Exploring a minibinder's interface with HscB, one mutation at a time

An arginine on one of the target's helices meets the binder in two ways at once, lying against a tyrosine ring while pairing its charge with a glutamate. The target is the Fe-S protein assembly co-chaperone HscB from Myxococcota, and its partner is a 71-residue minibinder. Nothing here rests on measurement: every structure and outcome is a computed prediction.

Target sequence: MTEAATAAEPDFFAVFGVERAYAIERDALEERYLELSAAAHPDRFAGASAGERRRAVERASVINEAYRTLRDPVRRAEYLVKLGGIDLDRTDPERGAPDPGKAFLIEMIELREALEEAQGAGVAAVDGLREQIEARADEALDAGIDAITAGDVRGAARHLVVHRYLHRFLDEVDGEHDAG

Starting binder sequence: MSKEKKVRYLKEILYLGGFKNKEIEEKIDSILEEMKEDVTEENRNELKEAIAEEGFSPRMLEKLFEILLDQ

Backbone model:
Amino acid sequence: MTEAATAAEPDFFAVFGVERAYAIERDALEERYLELSAAAHPDRFAGASAGERRRAVERASVINEAYRTLRDPVRRAEYLVKLGGIDLDRTDPERGAPDPGKAFLIEMIELREALEEAQGAGVAAVDGLREQIEARADEALDAGIDAITAGDVRGAARHLVVHRYLHRFLDEVDGEHDAG
Amino acid sequence: MSKEKKVRYLKEILYLGGFKNKEIEEKIDSILEEMKEDVTEENRNELKEAIAEEGFSPRMLEKLFEILLDQ
């Protein structure tokens, strides 16, 4: 009775009948999504039993979540790592997000110093720093994708954690909140 | 860099890890305020224990101590 034994958790790639790989044909994914969504639409089950309608709603929800996950480059990468046994939303040392390395922690400290300097120098300096951090975050994502392709799940997880830290730092630089 | 700034950076980097429990955050904040006055083995250990309740590895915190507080 392990989590791997529960057949209730669908493989999102299997939902769309596509290969479990980071590389995905975006248009083909969207076409398949639209077909599945139309076939599973709750309106098609209006005259069905309560149980059939509930299952239709649940199936539509899975299709939508699978599409949202696979269409997004970051969510897709994190999902592949989760299929490999590491869930970045957990903190457990065996199956959760790995710790950032010392070199990255030094980098974060340096970015904090750079942000203070940029804020004192004005908007153009902050914008320049933002562009640098965005490029660094893209580099971390690319490294994570490369690790996934190489079958290095733990290495991919580490790169994706770095990407998460950088993205959260960017959110602080912006001072933005989700439109929640 | 002043001790207060070092402790502030320590806090900011820890919070980028994504704390979720407000009671634990309040405990961490209290310990960090003590550290601004005096960094001791006792409050270092208290901080390690508190972040472990959030699931964070004490090893990450040890690295931050080495980078920011150990001279």

The starting binder approaches mainly with helices 1 and 4. Helix 1 faces that arginine, R112, along with target residues including M108, I109, E116 and R168, while helix 4 covers a stretch of the target from D99 to I109. Each variant carries one mutation and is compared with the parent, meaning the best design so far.

Q: Is the target predicted to be bound less tightly after E12Q?

A: No, about equally tightly. E12, in binder helix 1, rests against target R112 and forms a salt bridge with it. Glutamine has a similar shape but no charge, so it keeps the packing and gives up the bridge. Binder K5 also loses its bridge to target E113. Neither charge pair seems essential, but with no gain the parent keeps E12.

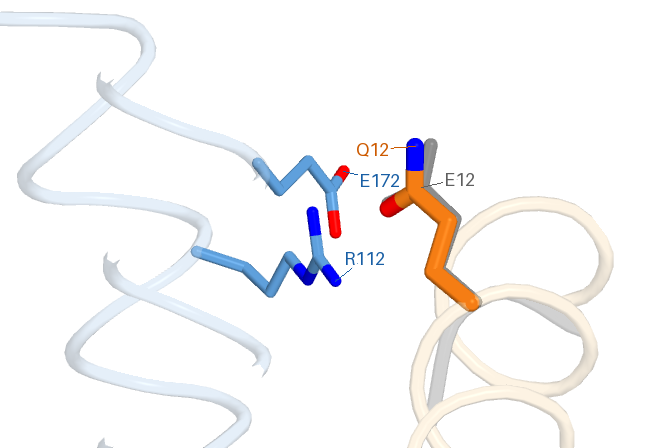
E12Q beside target R112 and E172, with the old side chain in gray, the new one in orange and target residues in blue. Throughout, dashed lines are the polar contacts of just the one model drawn; some don't hold up in repeat predictions, and the text doesn't count them.

Q: Does the F56G variant retain less predicted affinity than the parent?

A: No, it retains about the same. F56 sits in a binder loop, where neither it nor glycine touches the target steadily, which may be why the ring can be spared. A few contacts shift elsewhere, including the loss of a backbone hydrogen bond from binder G17 to target R168, with little net effect. F56 stays.

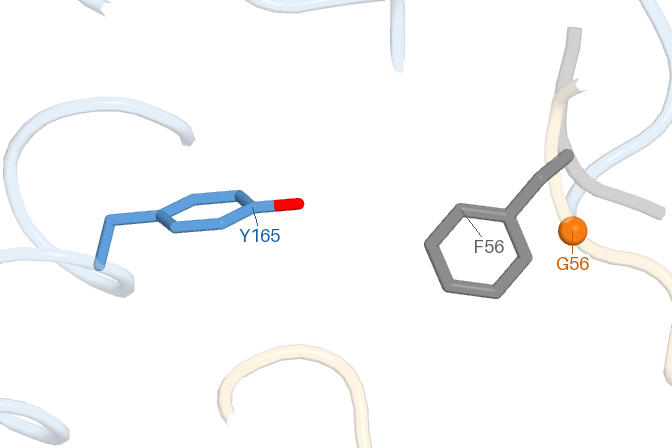
F56G, shown with target Y165.

Q: Could R8H cost the binder some of its modelled grip?

A: Yes, the grip loosens greatly. R8 reaches from binder helix 1 to form a salt bridge with target E116. Histidine, shorter and mostly uncharged, finds no lasting contact. Binder S57 and M60 also let go of target D99, which binder K63 picks up, and binder K5 parts from target E113. A long, positive side chain appears to matter opposite E116, and R8 is kept.

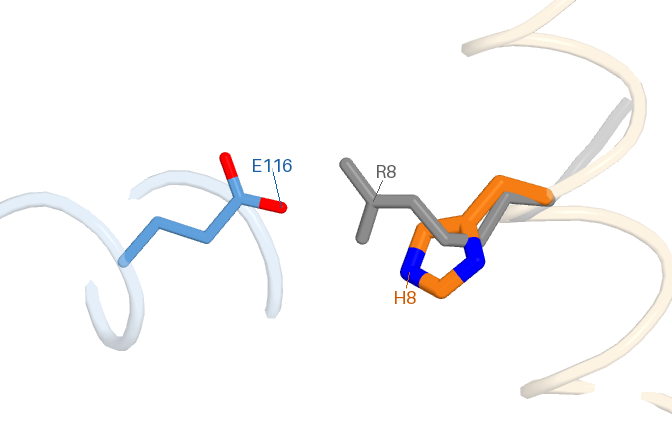
R8H, shown with target E116.

Q: Does L16F damage predicted binding?

A: It does; binding suffers badly. L16, in binder helix 1, nestles against target Y165, R168 and F169 and makes a backbone hydrogen bond to R168. Phenylalanine loses F169 and that bond, and neighbouring binder G17 loses its own bond to R168. The larger, rigid ring probably fits too poorly to let this end of the helix settle. Leucine remains.

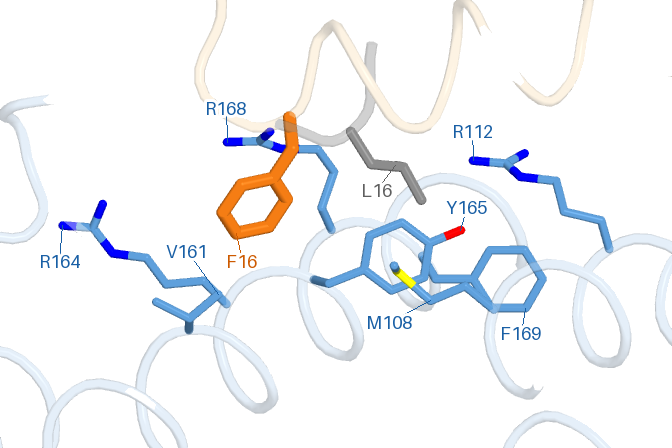
L16F among target residues including M108, Y165, R168 and F169.

Q: With I13L, would you expect a stronger or weaker binder?

A: Weaker, by prediction. Both side chains at this helix 1 position lie against target M108 and I109. Farther off, target D99 trades a hydrogen bond with binder S57 for a salt bridge with binder K63. These contacts do not clearly explain the loss, though isoleucine's branching may suit the surface better. I13 stays.

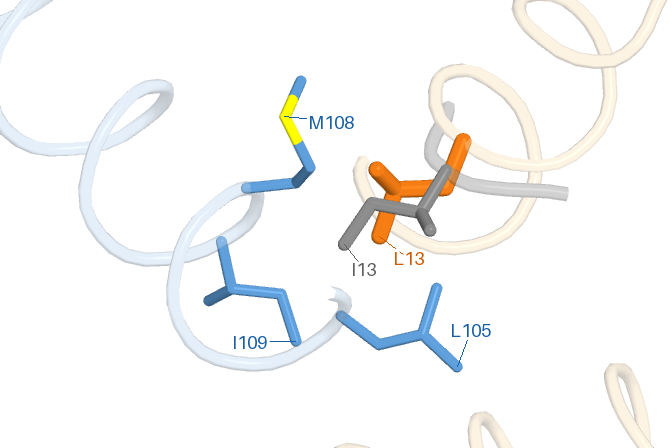
I13L, shown with target L105, M108 and I109.

Q: Would E66I help or hurt the modelled interaction?

A: Hurt. E66, in binder helix 4, pairs its negative charge with target K102, whereas isoleucine has no charge to offer and makes no steady contact. Elsewhere, binder K63 gains a bridge to target D99 and binder K5 loses one to target E113. The missing partner for K102 is the likeliest cause, and the parent keeps E66.

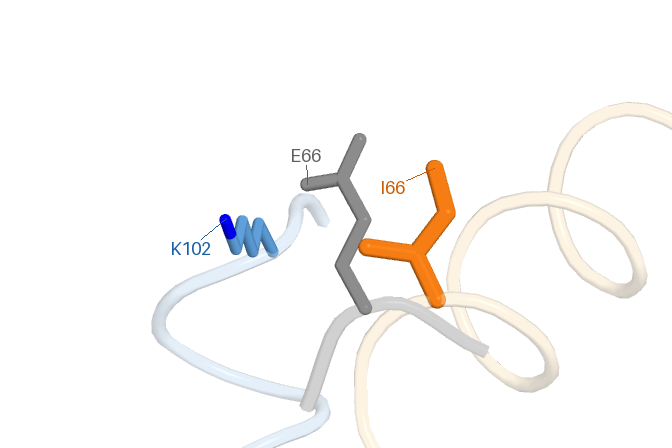
E66I, shown with target K102.

Q: Is the target predicted to be bound less tightly after M60P?

A: No, more tightly. M60, near the start of binder helix 4, touches target D99, P100 and L105, while proline touches only P100. Binder K63 now lies against D99 and forms a salt bridge with it, as binder S57 releases D99 and binder K5 releases target E113. That K63 bridge also appears in losing variants, so it is unlikely to be the whole explanation. Proline is often comfortable in a helix's first turn and may steady the backbone here. This variant becomes the parent.

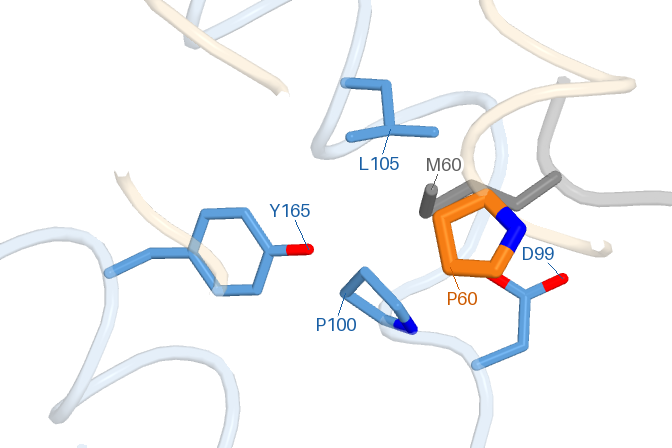
M60P, shown with target D99, P100, L105 and Y165.

Q: Does the M1P variant retain less computed affinity than the parent?

A: Yes, it retains less. M1, at the binder's N-terminus, only grazes target E113, and proline makes no lasting contact. So small a difference hardly accounts for the result. M1 stays.

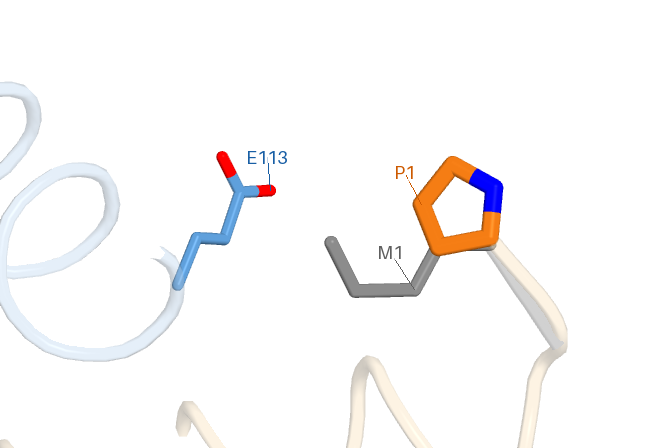
M1P, shown with target E113.

Q: Could G17D cost the binder some of its predicted grip?

A: Yes, the grip loosens sharply. G17, in binder helix 1, makes a backbone hydrogen bond to target R168. Aspartate might seem a natural partner for arginine, yet it holds no steady contact, and binder L16 comes away from target F169. Glycine probably allows a close approach or a backbone shape that aspartate disturbs. G17 is retained.

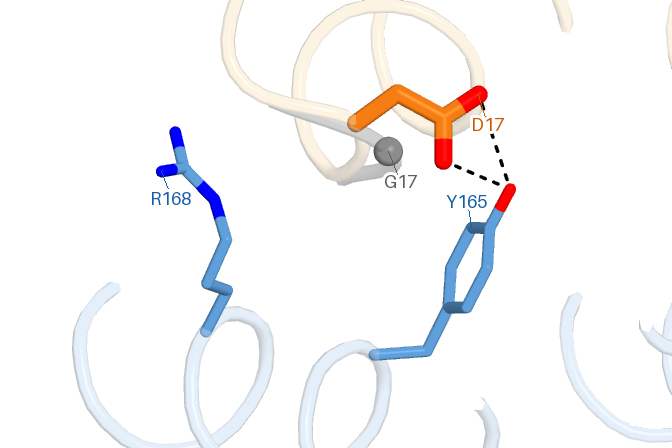
G17D, shown with target Y165 and R168.

Q: Does G55S damage binding in the model?

A: It does; predicted binding suffers severely. In the parent, G55 lies in a binder loop and makes a backbone hydrogen bond to target T91. The serine variant cannot be placed reliably on the target, so its contacts are unknown. The loop may need backbone angles that come easily only to glycine. G55 remains.

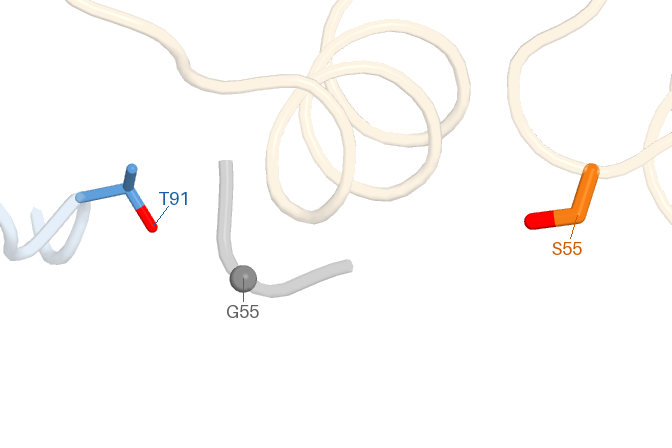
G55S laid onto the parent's pose, shown with target T91.

Q: With P60F, would you expect a stronger or weaker binder?

A: Weaker, the model says. Phenylalanine reaches beyond target P100 to D99 and L105, as methionine does in the starting design. Around it, binder K63 leaves D99 for the backbone of P100, binder S57 regains D99, and binder E54 replaces G55 in bonding to target T91. Touching more of the target apparently does not make up for losing proline's compact, constrained shape. P60 stays.

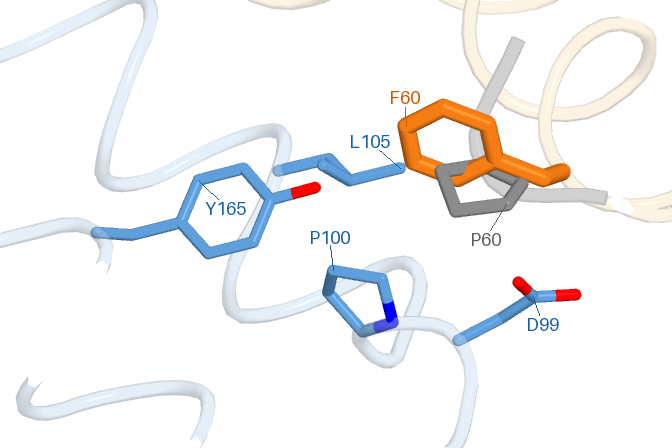
P60F, shown with target D99, P100, L105 and Y165.

Q: Would P60H help or hurt the predicted interaction?

A: Hurt, and by a lot. Histidine keeps the contact with target P100 and adds D99, so lost contacts cannot explain the drop. The result fits the idea that proline serves the start of binder helix 4 through its shape. The parent is unchanged.

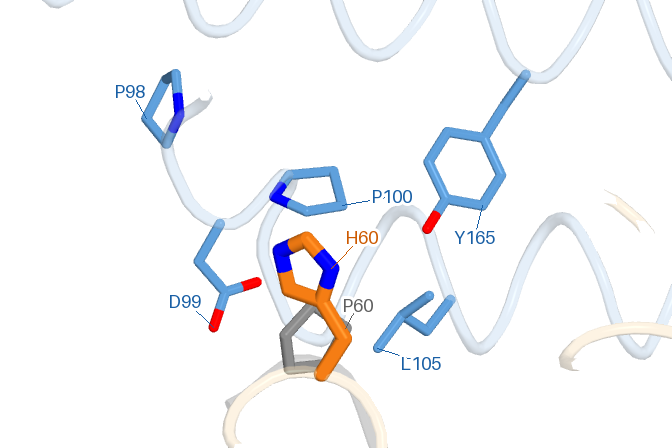
P60H among target P98, D99, P100, L105 and Y165.

Q: Is the target expected to be bound less tightly after G18K?

A: Yes, less tightly. G18, in the loop after binder helix 1, just brushes target R168, and lysine finds no steady partner. Binder L16, G17 and F56 lose contacts with target F169, R168 and T91, respectively. New polar links to target R112 and E113 do not compensate. A long, positive side chain may unsettle the turn beside R168. G18 is kept.

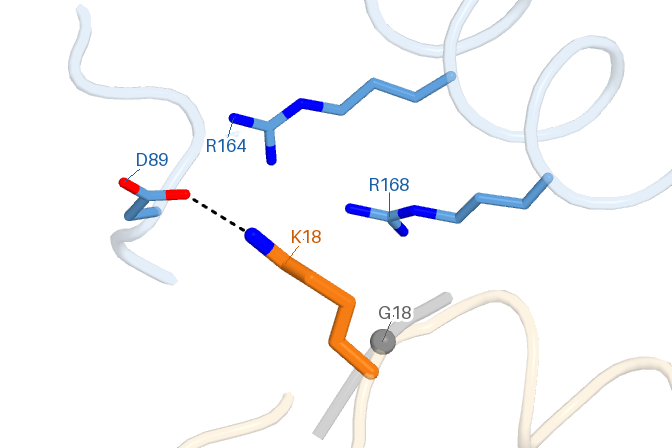
G18K, shown with target D89, R164 and R168.

Q: Does the K63E variant retain less predicted affinity than the parent?

A: No, it holds more. K63, in binder helix 4, lies against target D99, K102 and L105 and forms a salt bridge with D99. Glutamate gives up D99, keeps the other packing and gains a hydrogen bond to the backbone of K102, while binder S57 bonds to D99 again. A carboxylate can accept a hydrogen bond from a backbone NH, as lysine's side chain cannot, and its charge probably sits better beside K102. This variant, carrying M60P/K63E, becomes the parent.

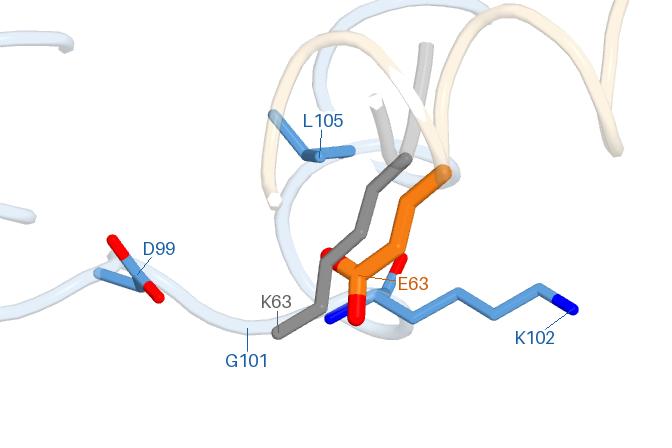
K63E, shown with target D99, G101, K102 and L105.

Q: Could P60K cost the binder some of its computed grip?

A: Yes, the grip loosens greatly. In this parent, binder P60 rests on target D99 and P100. Lysine instead lies against target L105 and hydrogen-bonds to Y165, while binder E63 loses its bond to the target's K102 backbone. Replacing proline may shift the start of helix 4 and move E63 out of position. P60 remains.

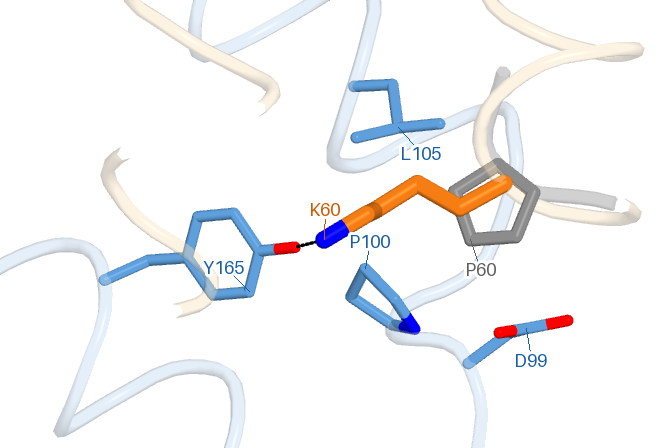
P60K, shown with target D99, P100, L105 and Y165.

Q: Does E66P damage predicted binding?

A: It does; binding suffers. Like isoleucine at this position, proline forfeits the salt bridge to target K102. Binder P60 and I67 also slip off target P100 and L105, respectively, although binder Y9 gains a hydrogen bond to the backbone of target E113. The lost charge is the likely common cause, and proline this deep in a helix may add distortion. E66 stays.

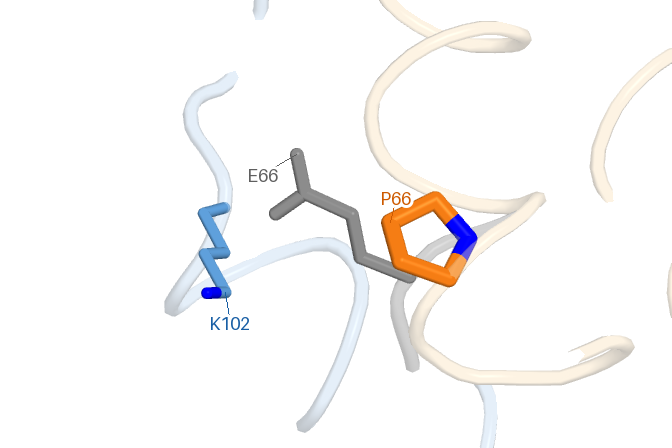
E66P, shown with target K102.

The best design overall is M60P/K63E. It is predicted to bind far better than the starting design, and its interface is modelled with confidence.

Final binder sequence: MSKEKKVRYLKEILYLGGFKNKEIEEKIDSILEEMKEDVTEENRNELKEAIAEEGFSPRPLEELFEILLDQ

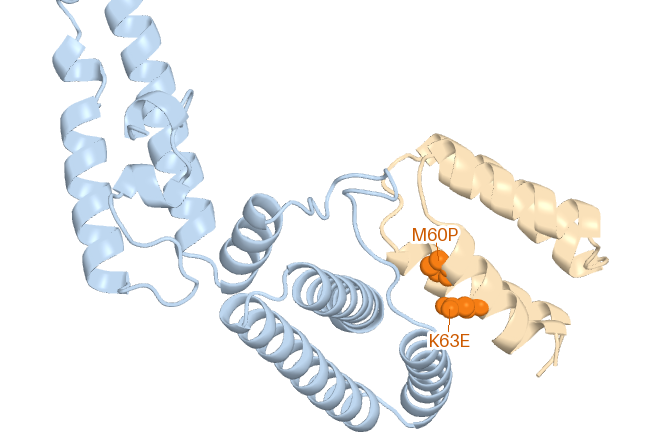
The whole final complex, with the target in pale blue, the binder in pale orange and the side chains changed by M60P/K63E as orange spheres.

What this target wants, as far as the predictions show, is well-fitted hydrophobic packing bordered by matching charges. On binder helix 1, they favor a long, positive R8 opposite target E116, a branched I13 on target M108 and I109, and L16 against target Y165, R168 and F169. Binder Y9, L64, I67 and L68 also supply packing, though no variant tests them. The charge on binder E12 and the ring of F56 each look dispensable in the starting design.

On binder helix 4, the predictions favor proline at 60 beside target P100, with glutamates at 63 and 66 to meet the backbone and side chain of target K102. They disfavor larger side chains at 60, even those that touch more of the target, as well as an aromatic ring at 16, loss of the charge at 8 or 66, and proline at 1 or 66. The binder's glycines at 17, 18 and 55 appear best left alone, since each replacement tried weakens predicted binding.